The target was the chaperone protein TorD from Escherichia coli O6:H1.

Target sequence: MTTLTAQQIACVYAWLAQLFSRELDDEQLTQIASAQMAEWFSLLKSEPPLTAAVNGLENSIATLTVRDDARLELAADFCGLFLMTDKQAALPYASAYKQDEQEIKRLLVEAGMETSGNFNEPADHLAIYPELLSHLHFSLGEGTVPARRIDGLRQKTLTALREWLPEFAARCRQYDRFGFYAALSQLLLVLVECDYQKR

Starting minibinder sequence: SHEEFRLRRIADMVDEVKKAAESDDEESREYARKLGLRLLQVMVENPDGNEKLLKLARRAYRILKKVDPDMEAVEEVLEEHPEYRAIVESGDPD

Modelled complex:
């Protein structure tokens, strides 16, 4: 992954973390269909491993933007997919996929993020992982912390997420009625794999 | 617990429906009817015997009945789920 800067990667991770943390409001729906977002998608597609996932996400957004009820239907989809019990759902927690709930807490401590107090989700929630990766990539771009330390935390975080993200994405693909969250999870999955291969 | 976070998020969505239903604006009340119905449907389609979730479904049902007592779509949802109808319709209005 050689086309994107660390700060650009940090922005993509932060954006993904926001979109998985709660249902989209009107402002976010406008933003994902905006010319500015289309510019970001073009940039991401210049990275060959991301092209198919970004195309899939753009297609799902185009399907949404022709609907008068997009916000309401996405909110219902978010509720059914991420907030219901484990019948036809993709629960966004590492522990739902037999992973250690405490592992990410230790990583947050190492990164100096243990006590934000502003995060209102379980510590092993999916959104925590791209949020941490955003922080680590932003720190790389600033050059104020030794890159070796940041890279160690980045690799540990990516390793932890890769233990369960493929199964989460597969369940999104199976149960997401609209395809937006399935496409979003696929983009996160491919981004994480590209980031993991980066040395 | 993870269940508590999920139930809180669902409760927040039901509260959004309630606030929109109490609006003087017809557009907001229409949004409340549509979102309330979709949340009711999602909750009764996927309760997996979860009593706490069905109590949230009952709260959504009560909001919808106040906004539109004759809403045929609500009856259609409950007719598809007779095993949960008594739970969703139960309770003394406070």
């Amino acid at each position: 992954m050689t086309t994107l800067t660390a700060q650009q990667i940090a922005c993509v991770y932060a954006w993904l973390a926001q979109l998985f943390s709660r249902e989209l409001d009107d402002e976010q729906l406008t933003q994902i269909a905006s010319a500015q977002m289309a510019e970001w998608f073009s940039l991401l597609k210049s990275e060959p491993p991301l092209t198919a996932a970004v195309n899939g996400l753009e297609n799902s957004i185009a399907t949404l933007t022709v609907r008068d009820d997009a916000r309401l239907e996405l909110a219902a989809d978010f509720c059914g997919l991420f907030l219901m019990t484990d019948k036809q759902a993709a629960l966004p927690y590492a522990s739902a996929y037999k992973q250690d709930e405490q592992e990410i807490k230790r990583l947050l401590v190492e990164a100096g993020m243990e006590t934000s107090g502003n995060f209102n989700e379980p510590a092993d929630h999916l959104a925590i992982y791209p949020e941490l990766l955003s922080h680590l990539h932003f720190s790389l771009g600033e050059g104020t912390v030794p890159a070796r330390r940041i890279d160690g935390l980045r690799q540990k975080t990516l390793t932890a997420l890769r233990e369960w993200l493929p199964e989460f994405a597969a369940r999104c693909r199976q149960y997401d009625r609209f395809g937006f969250y399935a496409a979003l999870s696929q983009l996160l999955l491919v981004l994480v794999e590209c980031d993991y291969q980066k040395r | 617990s993870h269940e508590e976070f999920r139930l809180r998020r669902i409760a927040d969505m039901v509260d959004e429906v309630k606030k929109a239903a109490e609006s003087d604006d017809e557009e907001s009340r229409e949004y409340a009817r549509k979102l309330g119905l979709r949340l009711l449907q999602v909750m009764v389609e996927n309760p997996d015997g979860n009593e706490k979730l069905l109590k949230l479904a009952r709260r959504a049902y009560r909001i919808l009945k106040k906004v539109d007592p004759d809403m045929e779509a609500v009856e259609e949802v409950l007719e598809e789920h007779p095993e949960y109808r008594a739970i969703v319709e139960s309770g003394d209005p406070d």

All structures and outcomes described here are computational predictions, and none has been tested by experiment.

The first candidate carried L53M in binder helix 3, where Leu53 rested against target Met84. The variant's predicted grip on the target loosened, and the starting sequence remained the working design. Met53 still touched Met84, and binder Ile10 gained a contact with target Cys79, so the contacts did not explain the decline. A flexible methionine may fit here less well than a branched side chain.

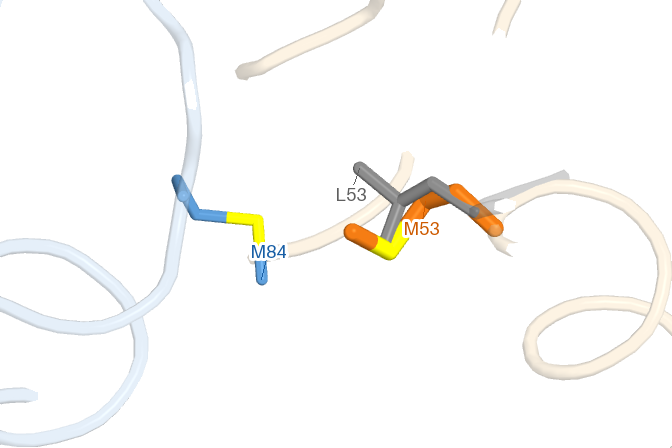
L53M beside target Met84, with the old side chain in gray, the new one in orange and the target in blue. These views use one predicted model apiece and draw its polar contacts as dashes; only those that persist from model to model count as bonds in the text.

The next candidate was F5K+R9K+E45S. In helix 1, Phe5 lay against target Asn120, Glu121 and Pro122, while Arg9 formed salt bridges with target Glu23 and Glu121, touched Leu83 and hydrogen-bonded to the Ser21 backbone. Glu45, in helix 2, only grazed target Arg177. The variant was predicted to engage the target less strongly than the working design and was dropped. Lys5 kept the same neighbors and added a hydrogen bond to the Asn120 backbone, Lys9 lost the Glu23 bridge, and Ser45 made no lasting contact. Loss of the aromatic ring may have mattered, but its effect was not isolated.

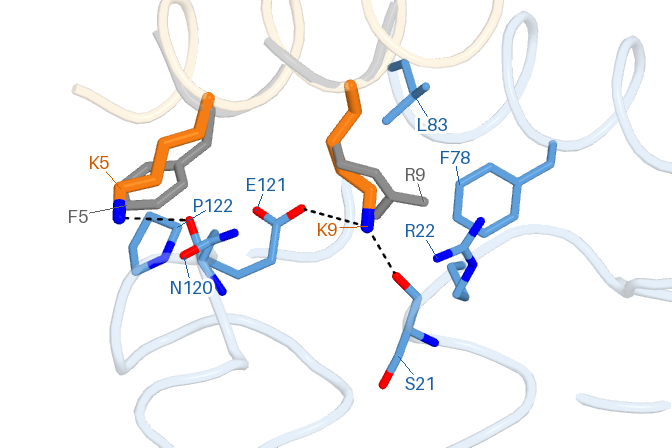
F5K and R9K with target Ser21, Arg22, Leu83, Asn120, Glu121 and Pro122.

P47S+E79D+D92E altered two binder loop residues, Pro47 and Asp92, and Glu79 in helix 4, none of which had a steady target contact. The combination was a predicted gain for binding and became the working design. Ser47 brushed target Thr85, while Asp79 and Glu92 remained out of contact. Binder Asp48 gained a salt bridge with target Lys87, and the hydrogen bond from binder Arg6 moved along the target backbone from Leu83 to Met84. Removing the rigid proline may have let its loop settle, although no single mutation could be credited.

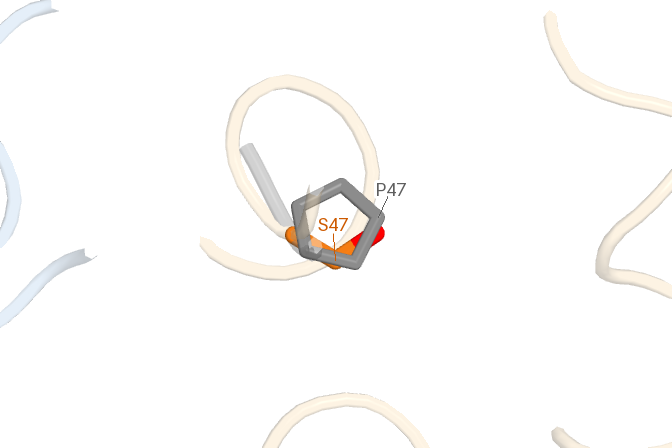
P47S, with no target residue near enough to be drawn.

R6V+I10Y+Y31E followed. In helix 1, Arg6 contacted target Leu83, Leu91 and Tyr93 besides bonding to the Met84 backbone, and Ile10 sat against Leu83 and Met84. Tyr31, in helix 2, skimmed target Arg71 and Leu72. The modelled grip loosened greatly, and the mutations were discarded. The binder could no longer be placed reliably, so no new contacts could be assigned. A short valine and a bulky tyrosine might together have spoiled the fit around Leu83, but the cause remained uncertain.

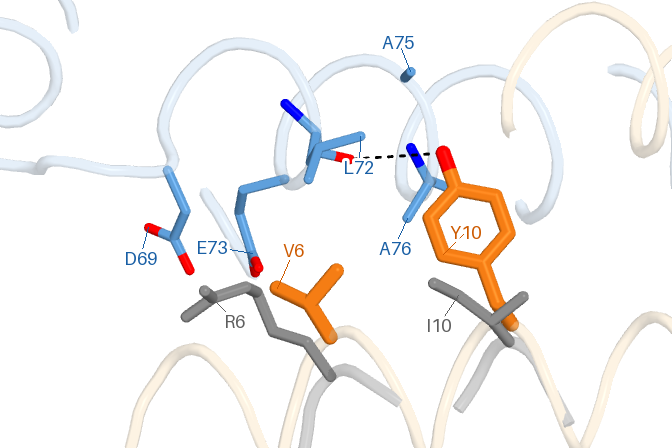
R6V and I10Y, with the old binder laid onto the new pose near target Asp69, Leu72, Glu73, Ala75 and Ala76.

F5W+R8T+R38F replaced Phe5, which lay on the target's Asn120 to Pro122 loop, and its helix 1 neighbor Arg8, which hydrogen-bonded to the Asn120 backbone. Arg38, in helix 2, touched target Leu72, Glu73 and Ala76 and formed a salt bridge with Glu73. Predicted engagement was weaker than that of the working design, which was retained. Trp5 left Asn120 and reached target Leu83, Tyr93 and His125, Thr8 made no steady contact, and Phe38 lost the bridge and Ala76. Binder His2 also lost a hydrogen bond to target Ser95, although other hydrogen bonds formed. The larger ring may have shifted helix 1, but the three effects could not be separated.

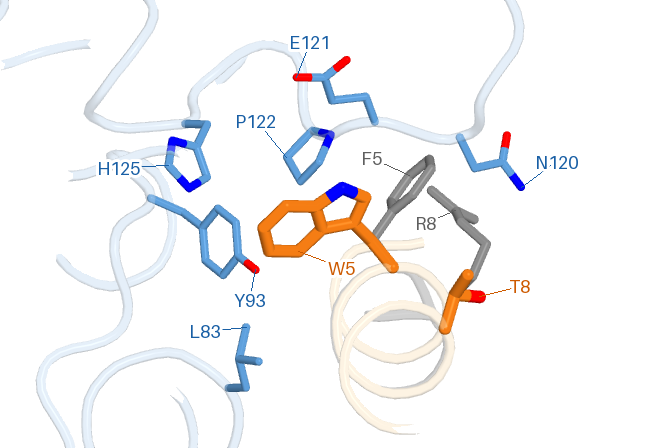
F5W and R8T with target Leu83, Tyr93, Asn120, Glu121, Pro122 and His125.

K34W changed a helix 2 lysine that leaned on target Leu72. The computed grip loosened, and Lys34 was kept. Trp34 still met Leu72, while binder Arg38 lost its packing against target Glu73 and binder Phe5 gained a contact with target Tyr93. The indole found no new partner, and its bulk may have disturbed nearby side chains.

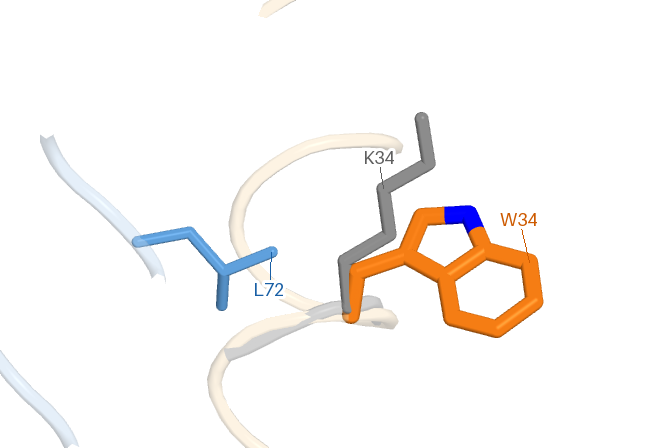
K34W beside target Leu72.

R9Q removed the charge of Arg9, which bridged target Glu23 and Glu121 but also lay against the positively charged target Arg22. The variant was predicted to engage the target about as strongly as the working design and was not carried forward. Gln9 lost both bridges but kept the hydrogen bond to the target Ser21 backbone and the contact with Leu83. Relief from repulsion by Arg22 may have offset the lost attraction.

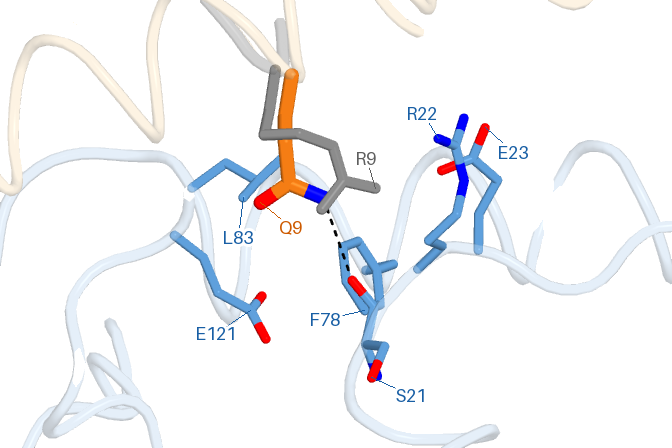
R9Q with target Ser21, Arg22, Glu23, Phe78, Leu83 and Glu121.

R38E reversed the charge of the helix 2 residue paired with target Glu73. The mutation was essentially a non-event for predicted binding, and Arg38 stayed. Glu38 still touched target Leu72 and Ala76 but now faced a like charge in Glu73. New salt bridges, from binder Lys34 to target Asp69 and from binder Glu45 to target Arg177, may have compensated.

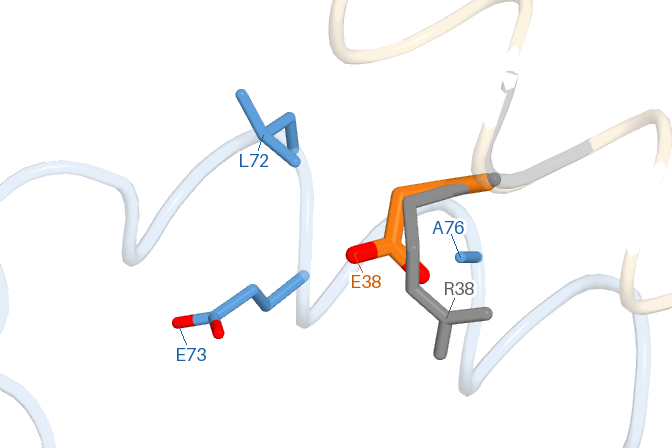
R38E with target Leu72, Glu73 and Ala76.

D48W replaced the binder loop aspartate that formed a salt bridge with target Lys87. The predicted grip tightened, and the mutation entered the working design. Trp48 lay against target Lys87 and Gln88, while binder Met43 gained packing with target Met84 and binder His2 with target Asp124. An indole can cover the aliphatic stems of lysine and glutamine, which probably outweighed the lost charge pair.

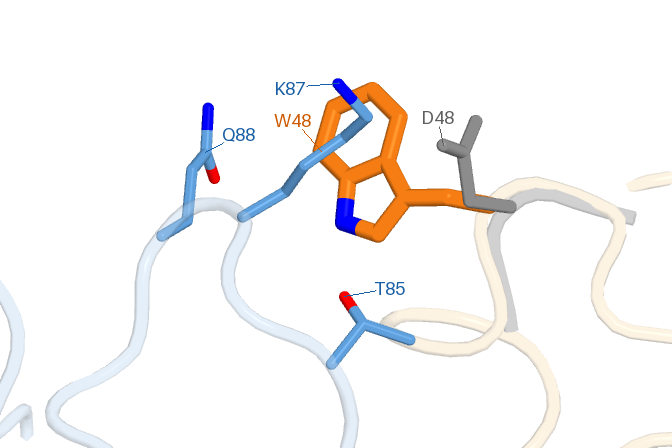
D48W with target Thr85, Lys87 and Gln88.

M43V shortened the helix 2 side chain that had just come into contact with target Met84. Modelled engagement about matched that of the working design, so Met43 remained. Val43 also reached Met84, suggesting that a smaller hydrophobic residue sufficed here.

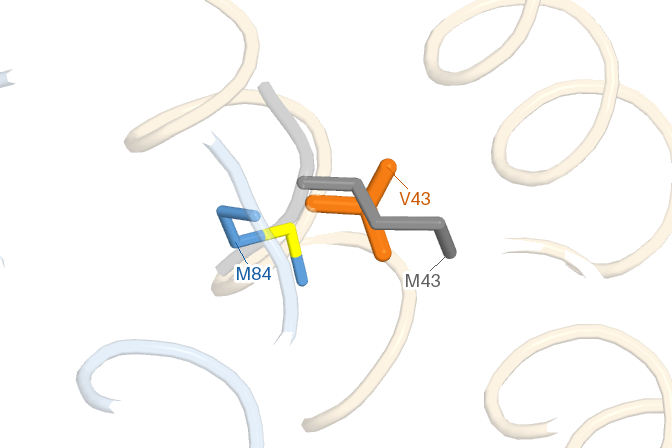
M43V beside target Met84.

L53I exchanged the helix 3 leucine next to target Met84 for its isomer. It was a slight predicted gain for binding and was adopted. Ile53 touched the same residue, so the contacts offered no explanation. Branching nearer the backbone may have given a marginally closer fit.

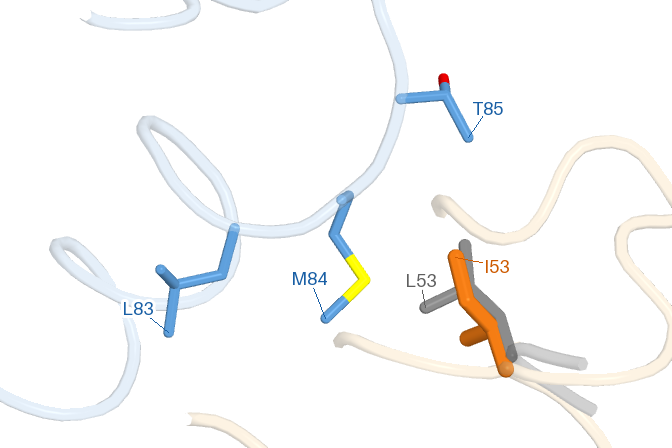
L53I with target Leu83, Met84 and Thr85.

R9Q+N46L+I53V again replaced Arg9, the partner of target Glu23 and Glu121, along with Asn46 in helix 2 and Ile53, which both touched target Met84. The predicted grip neither tightened nor loosened appreciably, and the working design was unchanged. Gln9 again kept Ser21 and Leu83 without the bridges, Leu46 added target Gly80, and Val53 stayed on Met84. Binder Tyr31 gained packing and a hydrogen bond with target Arg71. The mutations may each have been tolerated, or small effects may have cancelled.

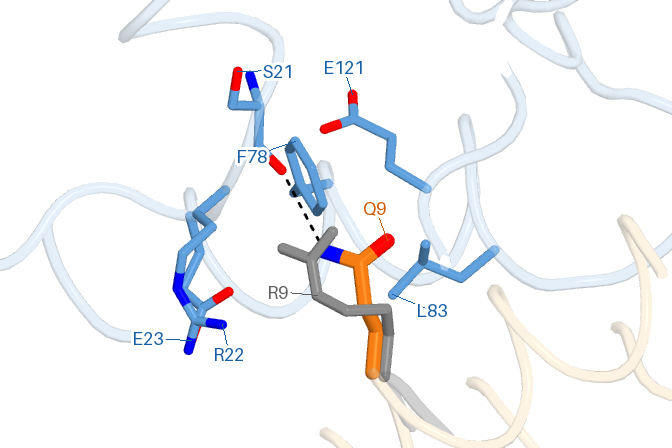
R9Q in the triple mutant, with target Ser21, Arg22, Glu23, Phe78, Leu83 and Glu121.

N46Q lengthened the binder amide beside target Met84 by one carbon. The variant was expected to engage the target about as strongly as the working design and was set aside. Gln46 kept Met84, touched target Gly80 and hydrogen-bonded to its backbone. However, binder Leu35 lost target Leu72 and binder Glu45 lost its bridge to target Arg177, possibly cancelling any benefit.

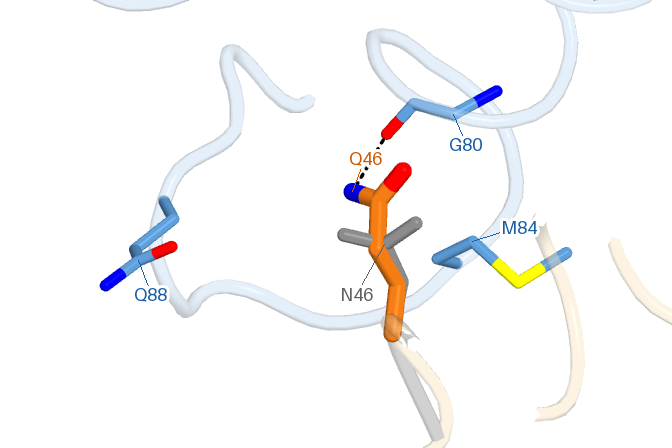
N46Q with target Gly80, Met84 and Gln88.

R6M replaced the helix 1 arginine that lay across target Leu83, Leu91 and Tyr93 and bonded to the Met84 backbone. It made little difference to predicted binding and was not adopted. Met6 kept Leu83 and Tyr93 but lost Leu91 and the hydrogen bond. Among other shifts, binder Tyr31 again bonded to target Arg71. The long aliphatic stem of Arg6 therefore appeared to matter more than its charge.

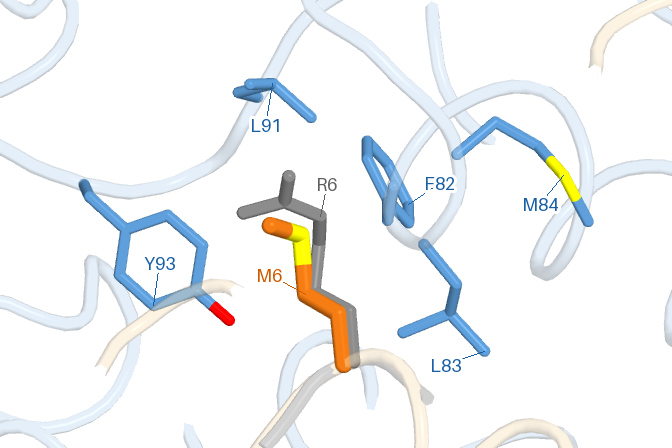
R6M with target Phe82, Leu83, Met84, Leu91 and Tyr93.

The best design overall carried P47S+D48W+L53I+E79D+D92E. It was predicted to bind far better than the starting sequence, and its interface was modelled with confidence.

Final sequence: SHEEFRLRRIADMVDEVKKAAESDDEESREYARKLGLRLLQVMVENSWGNEKILKLARRAYRILKKVDPDMEAVEEVLDEHPEYRAIVESGEPD

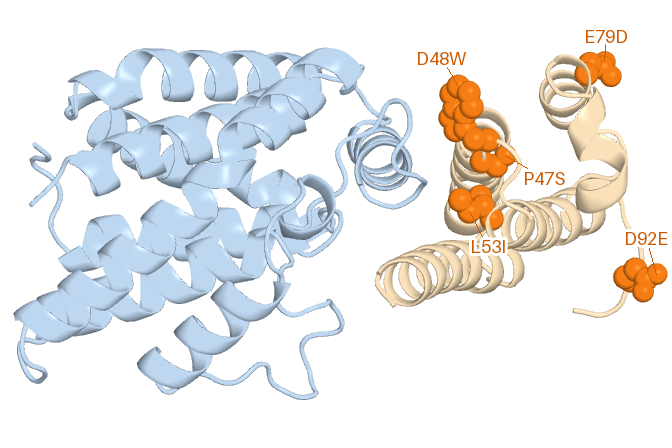
The whole final complex, with the target in pale blue, the binder in pale orange and side chains that differ from the start as orange spheres.

Overall, the predictions favored a binder that surrounded target Cys79, Leu83 and Met84 with mostly hydrophobic side chains. Binder Ile10, Met13, Leu39, Val42, Met43 and Ile53 supplied them, with isoleucine slightly preferred to leucine at position 53. Binder His2 and Phe5 held the target loop around Pro122, and tryptophan at position 48 suited target Lys87 and Gln88 better than aspartate did. Position 6 accepted a long side chain, arginine or methionine, against target Leu83 and Tyr93, and position 9 accepted arginine or glutamine as a donor to the target Ser21 backbone. The positive charges at binder positions 6, 9 and 38 each appeared dispensable, and Ser47 was supported only as part of a combination. The predictions disfavored methionine at 53, tryptophan at 34, both combinations that replaced Phe5 and, most strongly, R6V+I10Y+Y31E.